The target was a PCRF domain-containing protein from Lactobacillales.

Target sequence: MDKILEQLDGLLDRYEELQELMSDPEVISDTKRYLALSKEEGGMRDVVAAYKKYKQVLSDIKESEEVLRESKDDD

Starting antibody Fv, numbered sequentially along each chain (H: heavy, L: light; target residues unprefixed): VH: EVQLVESGGGLVQPGGSLRLSCAASGFILFLNLIHWVRQAPGKGLEWVASIQVISGTTYYADSVKGRFTISADTSKNTAYLQMNSLRAEDTAVYYCAREAYNAIAYWGQGTLVTVSS VL: DIQMTQSPSSLSASVGDRVTITCRASQRVQYDHYLAWYQQKPGKAPKLLIYSASSLQSGVPSRFSGSRSGTDFTLTISSLQPEDFATYYCQQRTPDLIYTFGQGTKVEIK

The two are predicted to dock like this:
């Protein structure tokens, strides 16, 4: 069963692929191709940004918990 | 559980139109890349169209460009394939599918479209 | 504009045999994550077996494996089982989300 986070990981992966494509000179010179990719990128941009921020917050919490565990063990 | 259920297939004359539906459950259509893939009787798989639902961006095989339109209604969690100017060579089972892992991971059971006089 | 040519078109094999199916792209595929294999039994929808050239989908037996060398993309069944008699398709996509399937390989009981 897929979860919301797995679906968001899929969007993140596609977004990163789009960023790489949209910086390729061969793609930039192909107006129809670039416009389609740009529409796809723009439509997911805000959701991907929010998801990246969420993931960073979770990572920061995990690191802080590990530091607290290590300090407690010194006692 | 992920499910896709196609409907709307049937017999239609050449030049006619038909709209296929794909009811999705177990995932949020809005966050996903949805495909239609077809298979003519006794033949292989042929990709038809895709929609990245969040952006509304669509991609089509050359064989159907200008005749078929893929769309989605997020309030119904349902994707559609509008097929116009149908030809005998469009006769096939049409599968709706969902992308995962950069592959077409989840498939419906298909709906048969027959284009015949 | 990539074409996928699958060989053989059909084969006959016995339970226990090692089976190899090859799919050739018309030009080098840059990334493995564009490549997949599917199994299809009569009257059923295709089932994803392998994604990203060599990664097994959940629930797929370990006798299935995939690999890539240049433009050649290979599916191997190390010891064929009765439930493996089916048609197999390779598939490649482009970054522009254009999808191409091989023509299929039918694996039949001998």
């Amino acid at each position: 069963m897929d979860k919301i986070l797995e679906q968001l990981d899929g969007l993140l992966d596609r977004y990163e692929e789009l960023q790489e494509l949209m910086s390729d000179p061969e793609v930039i010179s192909d107006t129809k191709r670039y416009l389609a990719l740009s529409k796809e990128e723009g439509g997911m941009r805000d959701v991907v940004a929010a998801y990246k921020k969420y993931k960073q917050v979770l990572s920061d919490i995990k690191e802080s918990e590990e530091v607290l565990r290590e300090s407690k063990d010194d006692d | 559980e992920v499910q896709l259920v196609e409907s709307g297939g049937g017999l239609v004359q050449p030049g006619g139109s038909l709209r296929l539906s794909c009811a999705a459950s177990g995932f949020i259509l809005f966050l996903n890349l949805i495909h239609w893939v077809r298979q003519a009787p006794g033949k292989g798989l042929e990709w038809v169209a895709s929609i990245q639902v969040i952006s509304g961006t669509t991609y089509y095989a050359d064989s159907v460009k200008g005749r078929f339109t893929i769309s989605a209604d997020t309030s119904k969690n349902t994707a559609y394939l509008q097929m116009n100017s149908l030809r005998a060579e469009d006769t096939a089972v049409y599968y709706c599918a969902r992308e995962a892992y950069n592959a077409i991971a989840y498939w419906g059971q298909g709906t048969l479209v027959t284009v015949s006089s | 504009d990539i074409q996928m040519t699958q060989s053989p078109s059909s084969l006959s094999a016995s339970v226990g045999d090692r089976v190899t199916i090859t799919c050739r792209a018309s030009q080098r595929v840059q990334y493995d994550h564009y490549l997949a294999w599917y199994q299809q039994k009569p009257g059923k929808a295709p089932k994803l077996l392998i994604y990203s050239a060599s990664s097994l989908q959940s629930g797929v037996p370990s006798r299935f494996s995939g690999s890539r060398s240049g433009t050649d993309f290979t599916l191997t069944i190390s010891s064929l089982q009765p439930e493996d008699f089916a048609t197999y398709y390779c598939q490649q996509r482009t970054p522009d989300l254009i999808y191409t399937f091989g023509q299929g390989t039918k694996v039949e009981i001998k």

All structures were computed, and every binding outcome was inferred from them rather than measured.

## Round 1: H:Thr57Asn

H:Thr57, in CDR-H2, lay against Glu40 and hydrogen-bonded to its backbone. H:Thr57Asn was a likely improvement in predicted binding, and the variant became the working design. The asparagine still rested on Glu40, but its hydrogen bonds went to Lys39 and the Ala36 backbone, while H:Gln52 slipped off Met44. The longer amide probably reached polar groups along this helix more easily than the hydroxyl had.

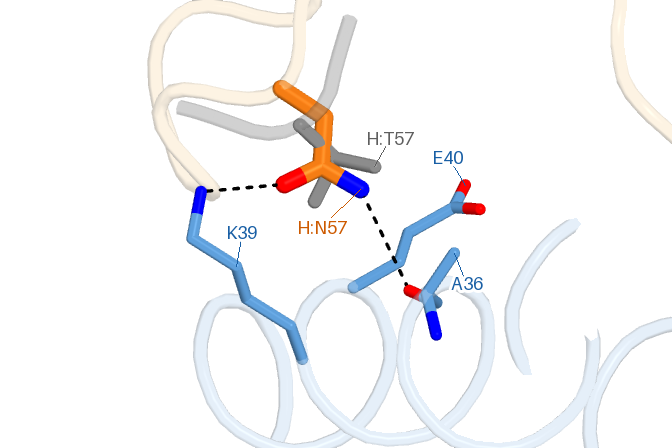
H:Thr57Asn, with the old side chain in gray, the new one in orange, and target residues Ala36, Lys39 and Glu40 in blue. In every panel, a dashed line is a polar contact in that particular model; some don't hold up in repeat predictions, and the text doesn't count them.

## Round 2: L:Pro95Leu

In CDR-L3, L:Pro95 touched Leu21 and hydrogen-bonded through its backbone to Arg14. For the L:Pro95Leu variant, computed affinity held about steady, so proline stayed. Leucine preserved those contacts and also leaned on Glu17, but extra hydrocarbon beside a charged residue apparently offered little.

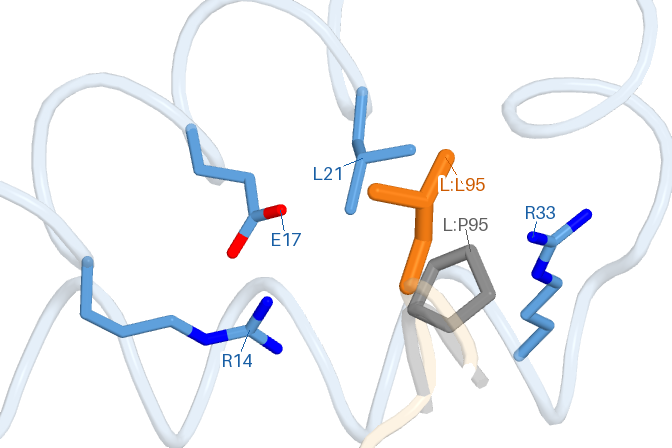
L:Pro95Leu with target residues Arg14, Glu17, Leu21 and Arg33.

## Round 3: H:Ile54Leu

H:Ile54 of CDR-H2 sat on a hydrophobic patch formed by Leu11, Met44 and Val47. With H:Ile54Leu, predicted binding deteriorated, and isoleucine was kept. Leucine touched the same residues, so the contacts did not explain the loss. Perhaps branching nearer the backbone fitted the patch more snugly.

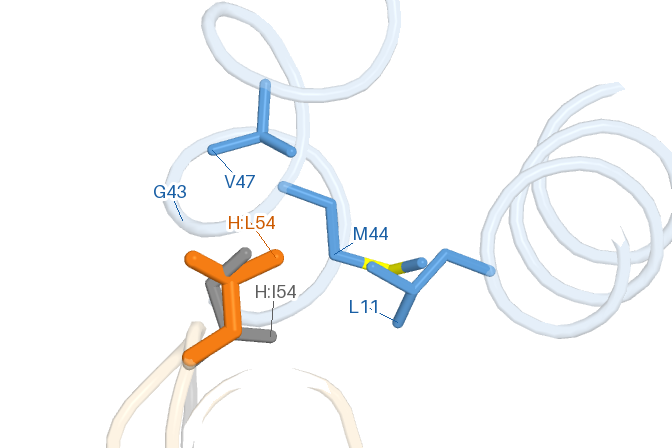
H:Ile54Leu with target residues Leu11, Gly43, Met44 and Val47.

## Round 4: H:Leu31Lys

H:Leu31, in CDR-H1, nestled against Gln7, Leu8 and Leu11. The modelled effect of H:Leu31Lys on binding was strongly unfavorable, and the mutation was dropped. The variant could not be placed reliably on the target, leaving its contacts unknown. Burying a charged amine among leucines would presumably cost much of its hydration with little in return.

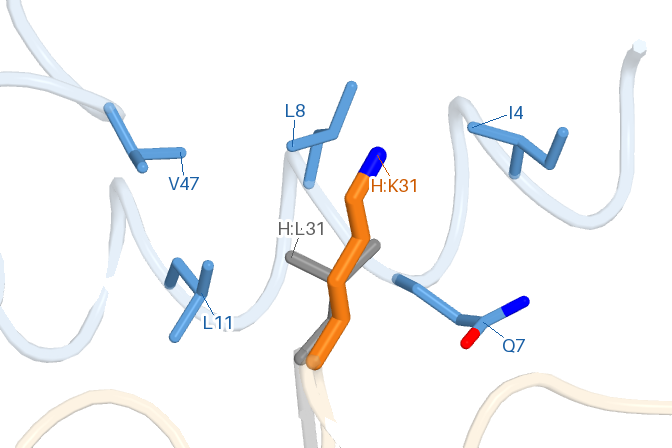
H:Leu31Lys laid onto the earlier design's pose, with target residues Ile4, Gln7, Leu8, Leu11 and Val47.

## Round 5: H:Ile28Trp

In the same loop, H:Ile28 contacted Ile4, and its backbone hydrogen-bonded to Gln7. After H:Ile28Trp, the binder showed roughly the same predicted affinity as the working design, which remained unchanged. Tryptophan reproduced the isoleucine's contacts and found no others, suggesting room for a large ring but no reward for it.

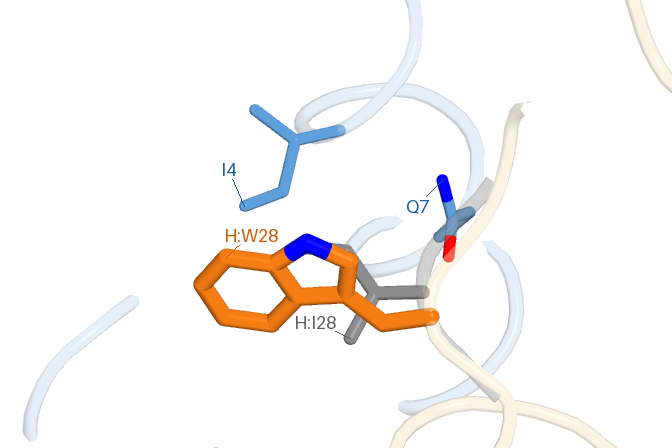
H:Ile28Trp beside target residues Ile4 and Gln7.

## Round 6: H:Tyr101Asn

H:Tyr101, in CDR-H3, had no consistent contact with the target. What H:Tyr101Asn did to computed binding was strengthen it, and the mutation was carried forward. Asparagine found no lasting partner either, although the H:Ser55 backbone gained a hydrogen bond to Lys39. The benefit may have been indirect, through loop shape or the seating of the Fv, since no contact at the mutated position accounted for it.

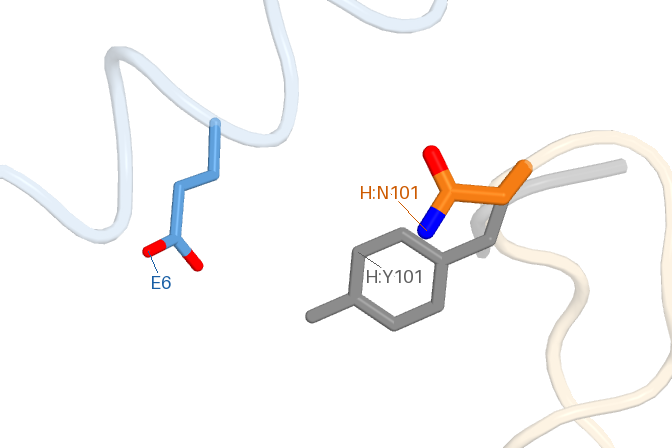
H:Tyr101Asn with target residue Glu6.

## Round 7: L:Tyr34Gln

L:Tyr34 of CDR-L1 lay against Glu17 and hydrogen-bonded to it. L:Tyr34Gln was predicted to be a major setback and was discarded. Glutamine did not hold Glu17, probably because it was too short. L:His33 picked up a hydrogen bond to Glu17, as did L:Tyr31 to Glu20, but H:Leu31 left Ile4, and H:Ser55 and H:Asn57 lost their bonds to Lys39. Such distant changes suggested that the whole Fv had shifted.

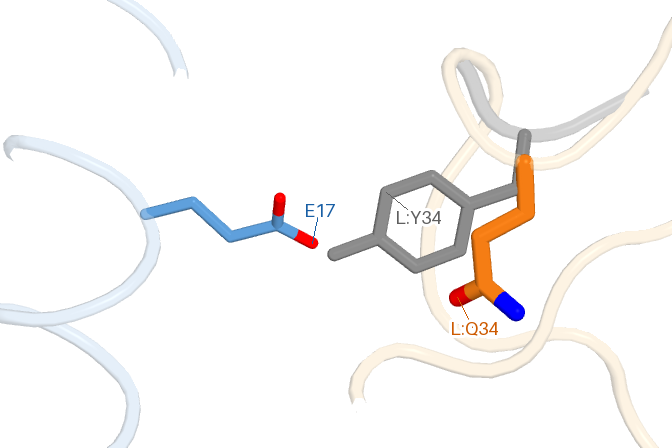
L:Tyr34Gln with target residue Glu17.

## Round 8: H:Ile54Asp

H:Ile54 still covered Leu11, Met44 and Val47. For the H:Ile54Asp variant, modelled affinity declined sharply, and isoleucine stayed. No trustworthy arrangement of the complex emerged. The likely trouble was that aspartate removed nonpolar surface and brought a carboxylate to side chains unable to solvate it.

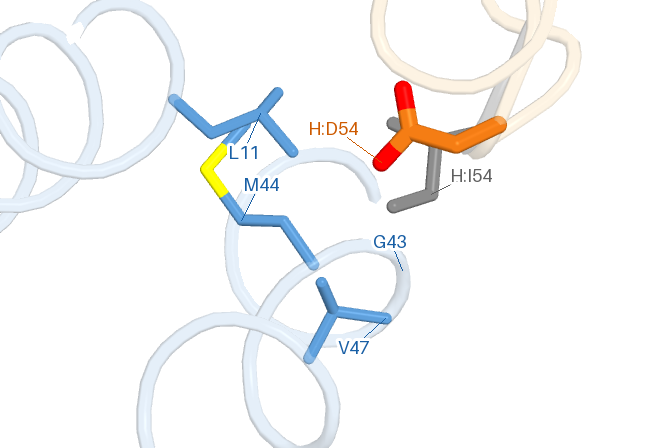
H:Ile54Asp laid onto the earlier design's pose, with target residues Leu11, Gly43, Met44 and Val47.

## Round 9: H:Gln52Ile

H:Gln52, in CDR-H2, touched Glu40 and formed a hydrogen bond with it. With H:Gln52Ile, binding was predicted to deteriorate badly, so the mutation was not kept. Isoleucine still met Glu40, and H:Asn57 settled against that residue too, but the glutamine's hydrogen bond was gone. So were the bonds to Lys39 and the contact between H:Leu31 and Ile4. A nonpolar neighbor probably shielded the carboxylate from water without supplying a donor.

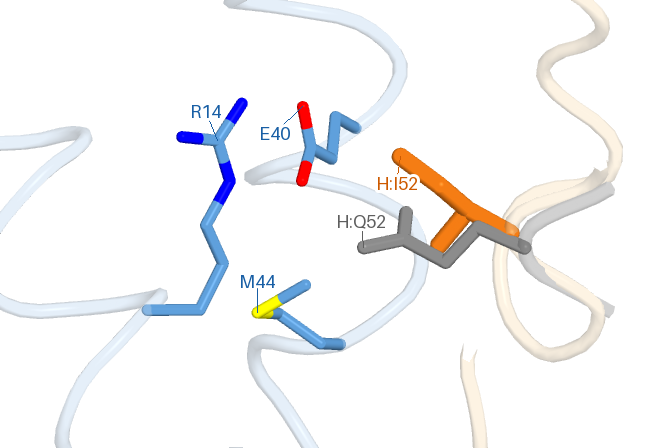
H:Gln52Ile with target residues Arg14, Glu40 and Met44.

## Round 10: H:Ile54Phe

H:Ile54Phe put an aromatic ring where isoleucine met Leu11, Met44 and Val47. Its computed effect on binding was unfavorable, and the working design stood. Phenylalanine kept Leu11 and Met44 but missed Val47, while H:Leu31 came away from Ile4 and Leu11. H:Ser55 traded its Lys39 bond for contact with Gly43, L:Arg28 formed a salt bridge with Glu26, and L:Tyr31 reached Leu21. The ring seemed too bulky to seat well, and together with the leucine result this implied that shape mattered alongside hydrophobicity.

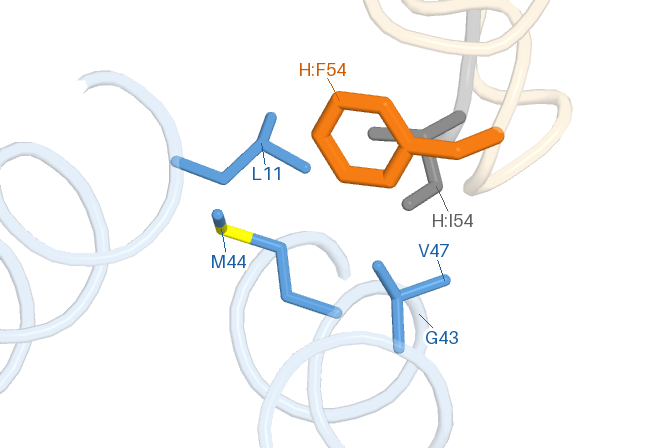
H:Ile54Phe with target residues Leu11, Gly43, Met44 and Val47.

## Round 11: H:Gln52Gly

H:Gln52Gly removed the side chain that rested on Glu40 and hydrogen-bonded to it. After this mutation, the binder showed a large loss in predicted affinity relative to the working design, which kept glutamine. Glycine made no stable contact, H:Ile54 lost Leu11, and the Lys39 bonds disappeared. New hydrogen bonds from H:Asn32 to the Gln7 backbone and from H:Tyr106 to Glu6 did not compensate. As with isoleucine, depriving Glu40 of a donor was the likely cost, perhaps compounded by a looser loop.

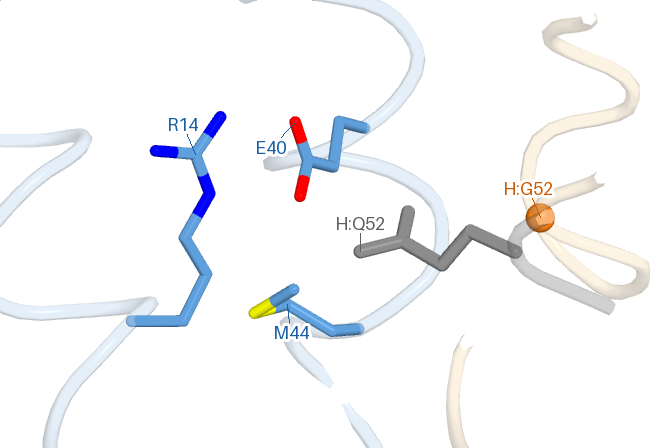
H:Gln52Gly with target residues Arg14, Glu40 and Met44.

## Round 12: H:Gln52Arg

H:Gln52Arg exchanged the neutral amide bonded to Glu40 for a longer, positively charged side chain. What this did to predicted binding was strengthen it, and arginine joined the working design. It formed a salt bridge with Glu40 and lay against Met44. H:Tyr59 also hydrogen-bonded to Glu40, and H:Asn57 touched that residue and bonded to its backbone, although the Lys39 bonds were lost. Charge pairing and added packing apparently outweighed any repulsion from the target's nearby Arg14.

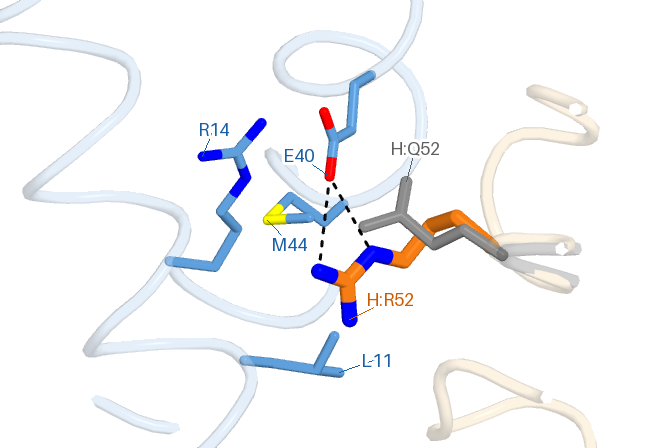
H:Gln52Arg with target residues Leu11, Arg14, Glu40 and Met44.

## Round 13: H:Asn57Arg

H:Asn57 now hydrogen-bonded to the backbones of Ala36 and Glu40 and lay along Lys39 and Glu40. H:Asn57Arg was a likely setback for modelled binding, so asparagine remained. Arginine kept the Ala36 bond and added packing there, but lost the bond to the Glu40 backbone. Nearby, H:Arg52 pressed against Arg14 and H:Ser55 against Gly43. An amide probably matched the helix backbone better than either threonine or arginine, and a positive charge beside Lys39 may have added a penalty.

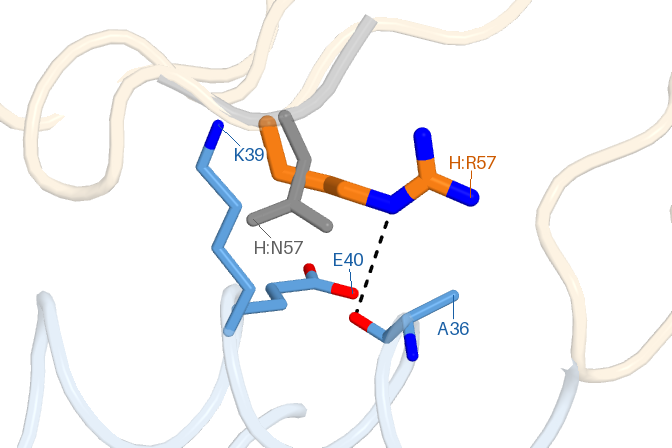
H:Asn57Arg with target residues Ala36, Lys39 and Glu40.

## Round 14: L:Tyr34Arg

L:Tyr34 still leaned on Glu17 and hydrogen-bonded to it. For the L:Tyr34Arg variant, predicted affinity was essentially unchanged, and tyrosine was retained. Arginine replaced those interactions with a salt bridge to Glu17, and H:Asn102 gained a hydrogen bond to Asp13. Given the glutamine result, this position seemed to need a donor long enough to reach Glu17, whether charged or neutral.

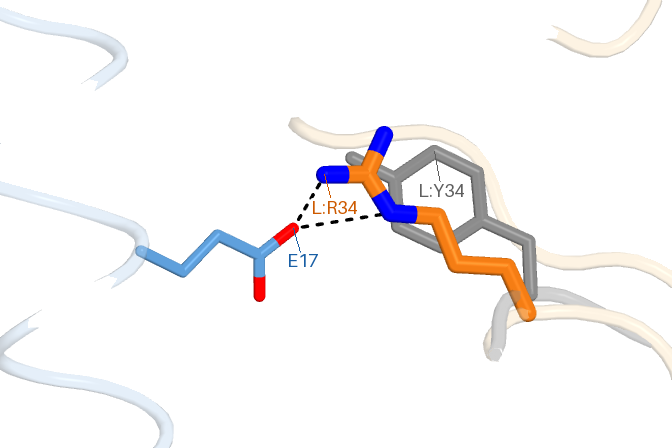
L:Tyr34Arg with target residue Glu17.

## Round 15: H:Tyr59Thr

H:Tyr59, in CDR-H2, hydrogen-bonded to Glu40. With H:Tyr59Thr, computed binding deteriorated, and the mutation was set aside. Threonine had no persistent target contact, presumably for lack of reach. H:Leu31 also lost Ile4 and Leu11, and Gly43 met H:Ser55 instead of H:Ile54. Like charges may have contributed, as H:Arg52 moved against Arg14 and H:Lys65 came close to Lys32.

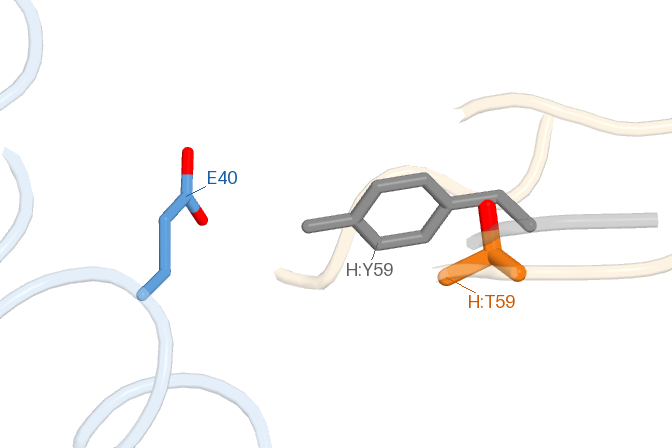
H:Tyr59Thr with target residue Glu40.

## The resulting design

The best design carried H:Thr57Asn, H:Tyr101Asn and H:Gln52Arg. It was predicted to bind far better than the starting Fv, and its interface was modelled with confidence.

Final sequence: VH: EVQLVESGGGLVQPGGSLRLSCAASGFILFLNLIHWVRQAPGKGLEWVASIRVISGNTYYADSVKGRFTISADTSKNTAYLQMNSLRAEDTAVYYCAREANNAIAYWGQGTLVTVSS VL: DIQMTQSPSSLSASVGDRVTITCRASQRVQYDHYLAWYQQKPGKAPKLLIYSASSLQSGVPSRFSGSRSGTDFTLTISSLQPEDFATYYCQQRTPDLIYTFGQGTKVEIK

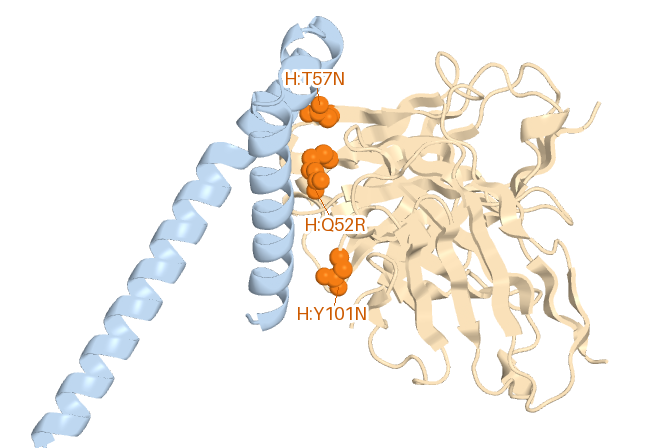
The whole final complex, with the target in pale blue, the binder in pale orange and the side chains that differ from the start as orange spheres.

The predictions favored aliphatic side chains on the target's hydrophobic surface, with H:Leu31 over Ile4, Leu8 and Leu11, and H:Ile54 over Leu11, Met44 and Val47. The charged replacements tried there were heavily penalized, and even leucine and phenylalanine fell short of H:Ile54.

Around the target's glutamates, they favored donors of suitable length. Glu40 was best served by a salt bridge from H:Arg52, a hydrogen bond from H:Tyr59 and the compact amide of H:Asn57 along its backbone. Glu17 accepted either tyrosine or arginine at L:34. Asparagine was preferred to tyrosine at H:101 for unclear reasons, and the salt bridges from L:Arg93 to Glu17 and from L:Asp96 to Arg33 went untested.

Extra bulk at H:28 or L:95 brought no predicted gain. The changes to avoid were charge on the hydrophobic patch, arginine at H:57, and side chains too short or too nonpolar to hydrogen-bond to Glu17 and Glu40.